Engineer: The target is Plasmodium Mediator of RNA polymerase II transcription subunit 31.

Target sequence: MENKTTDEINEEENKKLLILHKNFKESSFENRLRFECELEFVQSLSNIEYIKYLYENKYFDDKKFLNYLKYLNYWRSKPYIFYIHFPICLYVLEILNDNKVHEYFRNSTSFNNFIYYLKLHWLYFSYQT

Starting binder: MKFKFKKNLNMTKKEAIKELQKLKEQHGEVVEQIEENATEELQQKQYELLGQIKEVLIFYVFN

Analyst: Every structure and change in binding described here is predicted, not measured.

Engineer: The binder's loop residue Phe5 touches target Tyr59, Leu20 in helix 1 touches target Leu33, and Leu57 in helix 2 touches target Cys37, Glu38 and Tyr68. Tell me plainly whether combining F5V, L20N and L57V helps or harms predicted binding.

Analyst: It harms it greatly, and no reliable complex emerges. All three substitutions remove hydrophobic surface, a plausible cause, but none can be singled out.

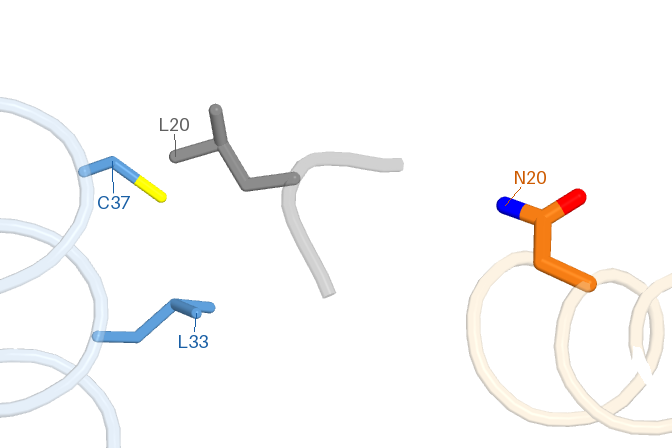
L20N overlaid on the earlier pose near target Leu33 and Cys37, with the old side chain gray, the new orange and target residues blue. Each close-up shows one of several predicted models, with close polar atoms joined by dashes; a bond that most other predictions lack is treated as absent in the text.

Engineer: Binder Met1, in the loop, grazes target Tyr59, and Ile17 in helix 1 meets target Glu30. Do M1L, F5T and I17K leave modelled affinity intact?

Analyst: No, it drops sharply, and the binder's placement becomes uncertain. Losing nonpolar packing at Phe5 or Ile17 may contribute.

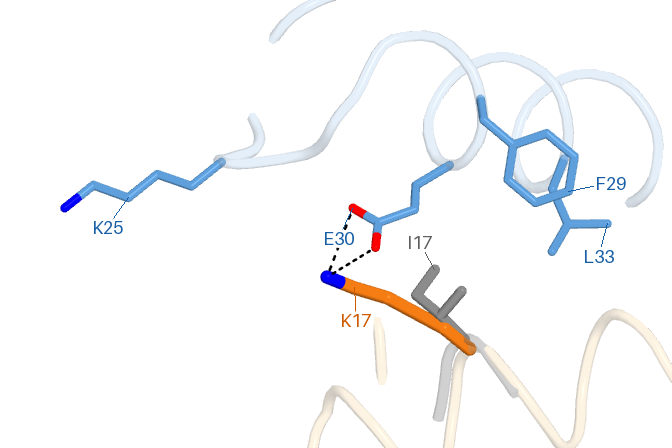
I17K near target Phe29, Glu30 and Leu33.

Engineer: In the binder's loops, Lys6 sits near target Lys64, while Ala38 has no steady partner. Is this binder improved by K6R with A38S?

Analyst: It appears so, and this becomes the best design so far. Arg6 forms a salt bridge with target Asp62 and rests against Lys64. Ser38 makes no lasting contact, so the new charge pair is the likelier cause, though it is not isolated.

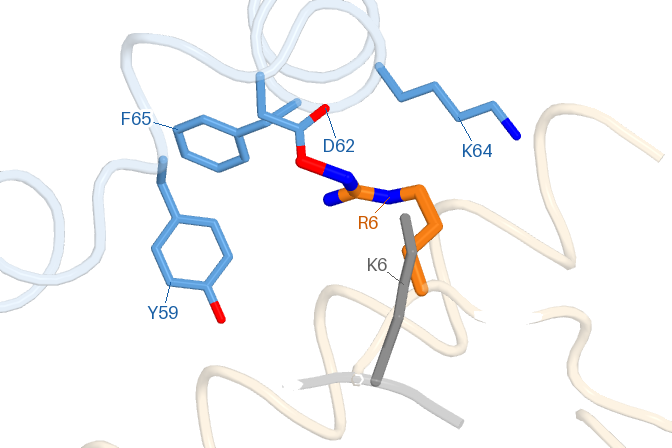
K6R near target Tyr59, Asp62 and Lys64.

Engineer: Binder loop residue Phe3 brushes target Asp62. Does the F3S candidate lose or gain affinity relative to the best design so far?

Analyst: Neither is predicted, so Phe3 stays. Ser3 has no stable contact, and the ring apparently adds little.

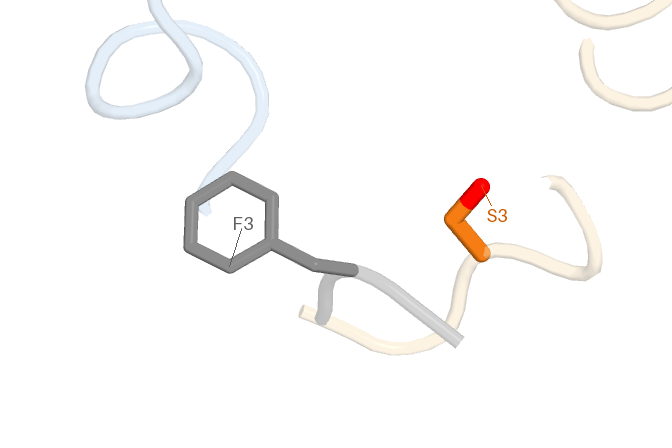
F3S, with the old binder overlaid on the new pose.

Engineer: Ile53, in binder helix 2, lightly touches target Cys37. Is binding diminished in the I53R candidate?

Analyst: Yes, predicted binding is greatly diminished. Arg53 lies against Cys37 and, along with binder Lys24, forms a salt bridge to target Glu40. However, binder His27 loses its hydrogen bond and packing with Glu40, so the new pairs may displace something more valuable.

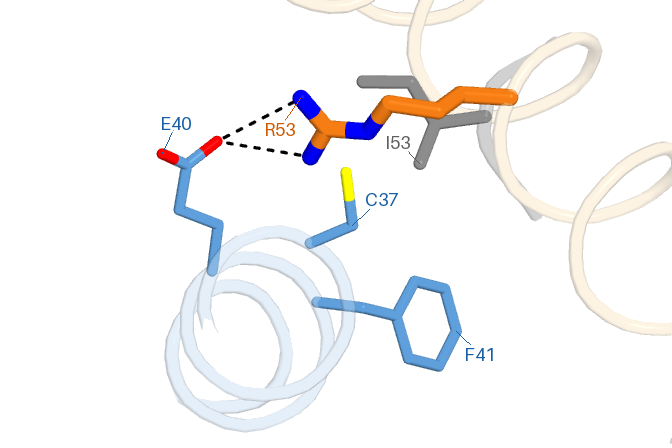
I53R near target Cys37, Glu40 and Phe41.

Engineer: Binder Leu20 now touches target Leu33 and Cys37, and Leu50 in helix 2 touches target Tyr50. What consequence do L20I and L50G have?

Analyst: Computed binding becomes much weaker, with no dependable arrangement. Glycine removes a side chain and can destabilize helices, although isoleucine's different branching could also matter.

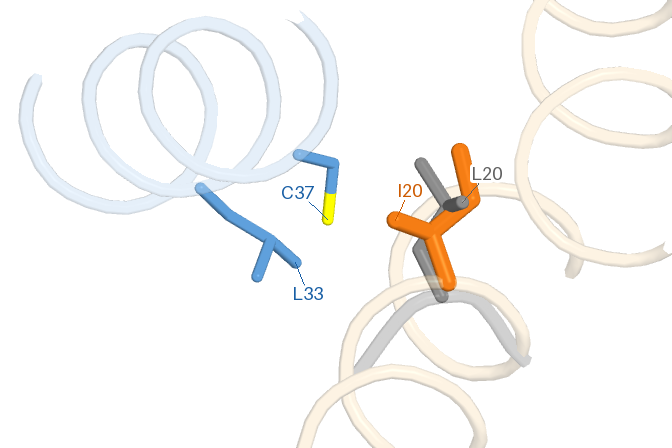
L20I overlaid on the earlier pose near target Leu33 and Cys37.

Engineer: Tyr60, in binder helix 2, contacts target Phe24, Glu26 and Arg34, hydrogen bonding to Glu26. Tell me whether Y60A helps or harms.

Analyst: It severely harms predicted binding, leaving no convincing complex. Alanine lacks both ring and hydroxyl, which suggests that Tyr60 is an anchor.

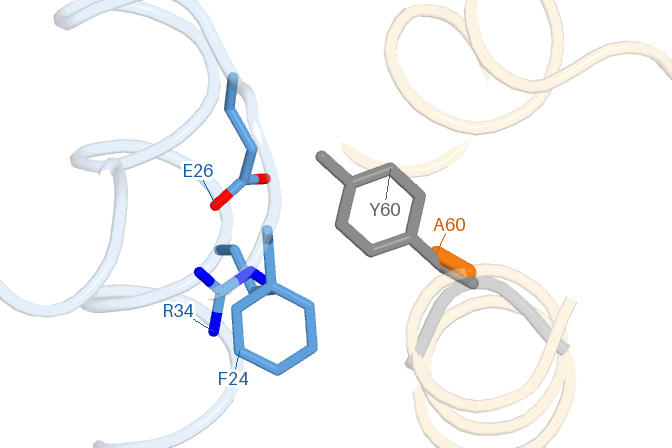
Y60A near target Phe24, Glu26 and Arg34.

Engineer: Back at binder Phe3, which skims target Asp62, does F3N leave affinity intact?

Analyst: Yes, expected affinity is about the same. Asn3 touches and hydrogen bonds to target Tyr59, while binder Arg6 loses its packing against target Lys64. These shifts may offset each other, and Phe3 stays.

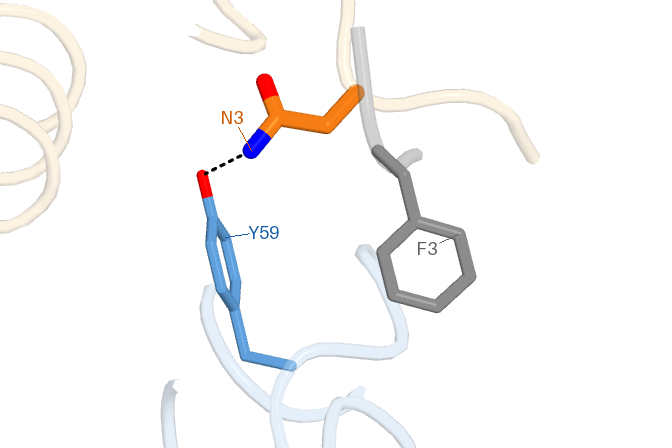
F3N near target Tyr59, with the old binder overlaid on the new pose.

Engineer: Binder Leu57 nestles against target Cys37, Glu38 and Tyr68. Is the binder improved by L57Y?

Analyst: It appears not; modelled binding worsens greatly, and the binder cannot be placed reliably. Tyrosine's rigid ring probably fits poorly in a space that suits leucine.

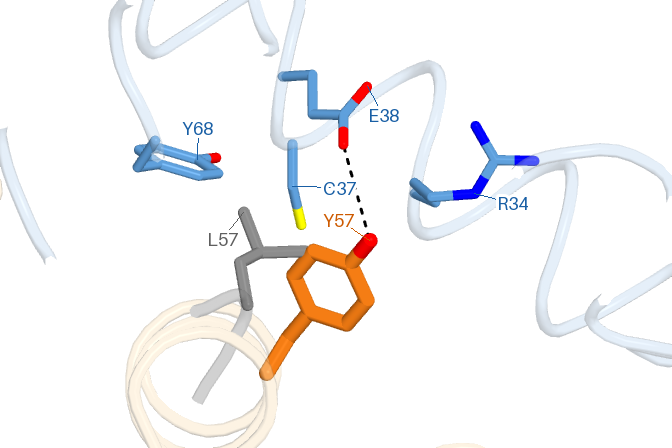
L57Y near target Cys37, Glu38 and Tyr68.

Engineer: Tyr47, in binder helix 2, lies against target Glu49, Tyr50 and Tyr53. Does the Y47L candidate lose or gain affinity?

Analyst: It loses much of its predicted affinity. Leu47 keeps only Tyr50, and binder Arg6 stops packing against target Lys64. Leucine may be a poor match for this aromatic, partly polar patch.

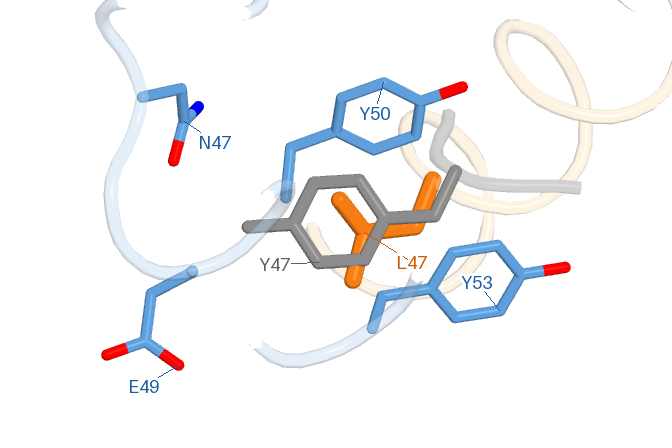
Y47L near target Glu49, Tyr50 and Tyr53.

Engineer: Glu48, in binder helix 2, grazes target Tyr53. Is binding diminished by E48D together with L57F, at the leucine beside target Cys37?

Analyst: Yes, computed binding falls steeply, with no trustworthy pose. Another ring at position 57 is the likelier culprit, though E48D cannot be excluded.

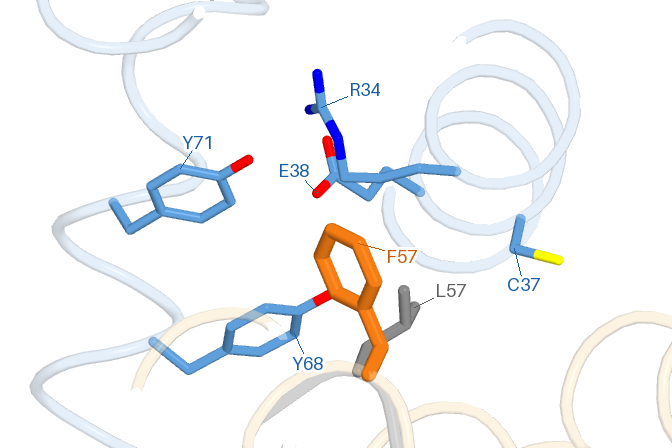
L57F overlaid on the earlier pose near target Cys37, Glu38 and Tyr68.

Engineer: His27, in binder helix 1, touches and hydrogen bonds to target Glu40. What consequence does H27Y have?

Analyst: Predicted binding becomes stronger, and the substitution is kept. Tyr27 preserves both interactions. Binder Phe3 and Leu50 gain packing with target Tyr59 and Ser44 respectively, while binder Lys54 loses target Tyr68. The longer side chain may let the helices settle more favorably.

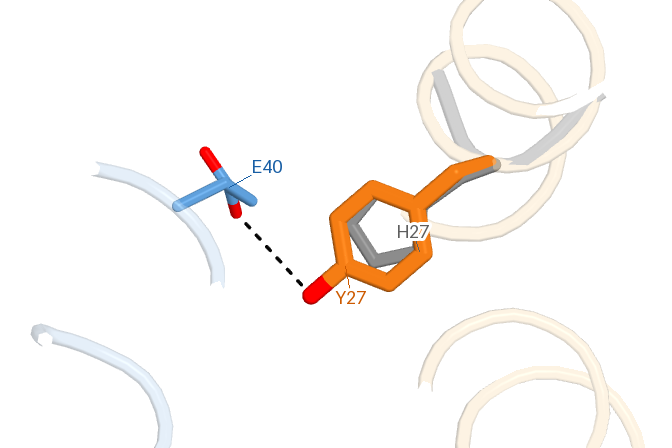
H27Y beside target Glu40.

Engineer: Glu35, in binder helix 1, has no consistent target contact. Tell me plainly whether E35K helps or harms.

Analyst: Neither, really, in the prediction, so it is not adopted. Lys35 also lacks a partner, which probably explains why reversing the charge matters little.

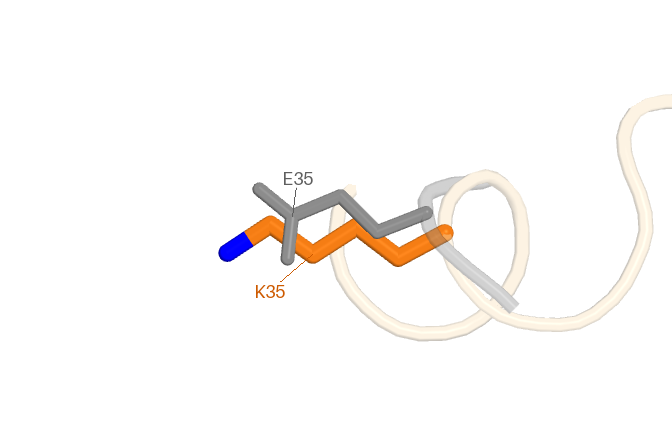
E35K, with no target residue close enough to draw.

Engineer: In binder helix 2, Gly51 brushes target Tyr50, Lys54 contacts target Phe41, Tyr59 and Phe65, and Glu55 sits near the target's like-charged Asp62. Do G51S, K54A and E55D leave affinity intact?

Analyst: Predicted affinity actually increases, and all three carry forward. Ser51 hydrogen bonds to Tyr50, including a backbone bond, and rests against Tyr59. Ala54 keeps only Phe41, while Asp55 grazes Tyr59 and no longer sits near Asp62. Added hydrogen bonding, less charge among aromatic rings and reduced repulsion could each contribute.

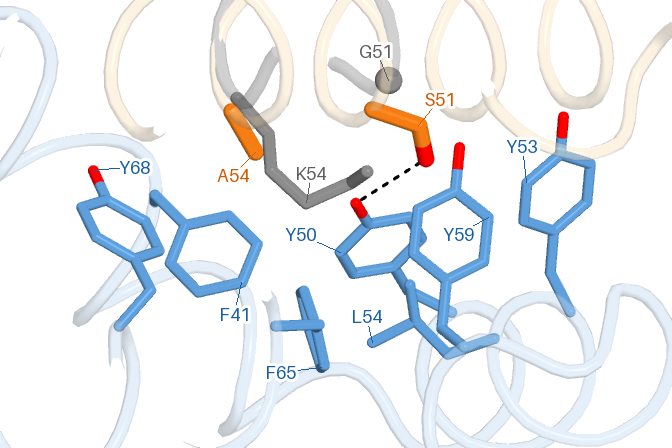
K54A and G51S near target Phe41, Tyr50, Tyr59 and Phe65.

Engineer: Is the binder improved by E35K, Y47N and S51T, which change its unpartnered glutamate and two residues contacting target Tyr50?

Analyst: It appears not; modelled binding hardly changes, and none is kept. Asn47 loses target Glu49 but, unlike leucine, retains Tyr53 as well as Tyr50. Thr51 keeps target Tyr59 and a hydrogen bond to Tyr50, though not the backbone one. Retaining Tyr53 may explain the tolerance, but the surrounding sequence also differs from the Y47L candidate.

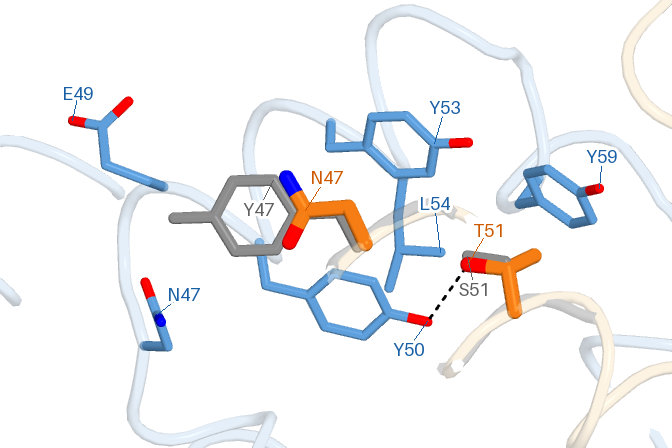
S51T and Y47N near target Glu49, Tyr50, Tyr53 and Tyr59.

Engineer: In binder helix 1, Ile17 touches target Glu30 and Leu33, and Gln21 touches target Phe29. Does the candidate with I17M and Q21F lose or gain affinity?

Analyst: Neither gain nor loss is predicted, so both are set aside. Met17 keeps only Glu30, while Phe21 covers Phe29 and Leu33, so packing may simply be redistributed.

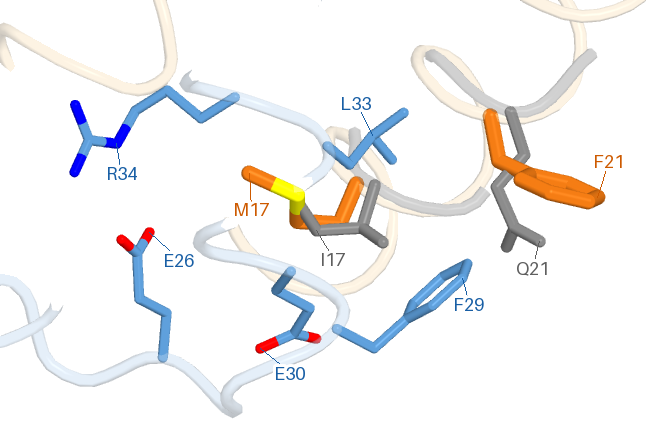
I17M and Q21F near target Phe29, Glu30 and Leu33.

Engineer: Which design is best overall?

Analyst: The one carrying K6R, H27Y, A38S, G51S, K54A and E55D. It is predicted to bind far better than the start, with a confidently modelled interface.

Final sequence: MKFKFRKNLNMTKKEAIKELQKLKEQYGEVVEQIEENSTEELQQKQYELLSQIADVLIFYVFN

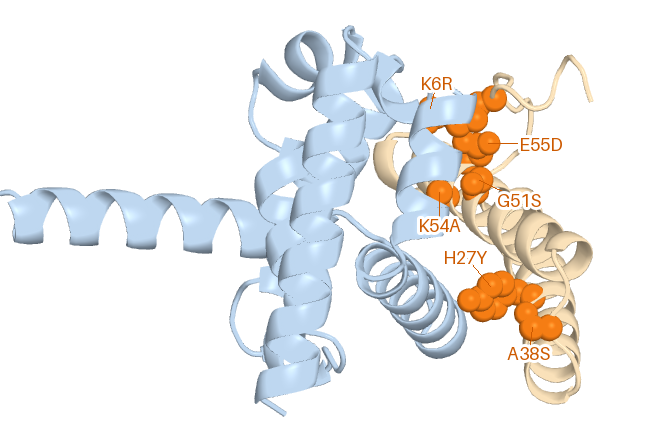
The final complex, with the target pale blue, the binder pale orange and side chains that differ from the start as orange spheres.

Engineer: What does this target want from a binder?

Analyst: The predictions favor a closely fitted hydrophobic face on binder helix 2: leucine at 57 against target Cys37 and Tyr68, tyrosine at 60 reaching target Glu26, and isoleucine at 53. Binder Leu50, Ile58, Val61 and Phe62, with Leu20 on helix 1, extend the packing, though their individual contributions are untested. Position 47 seems to need a side chain that reaches both target Tyr50 and Tyr53.

Around that face, they favor tyrosine at 27 for target Glu40. On the evidence of combined substitutions, they also favor arginine at 6 for target Asp62, a small hydroxyl side chain at 51 for target Tyr50, alanine at 54 and aspartate at 55. Binder positions 3 and 35 tolerate the changes tried. The predictions argue against rings at 57, arginine at 53, leucine at 47, alanine at 60, and stripping several hydrophobic contacts at once.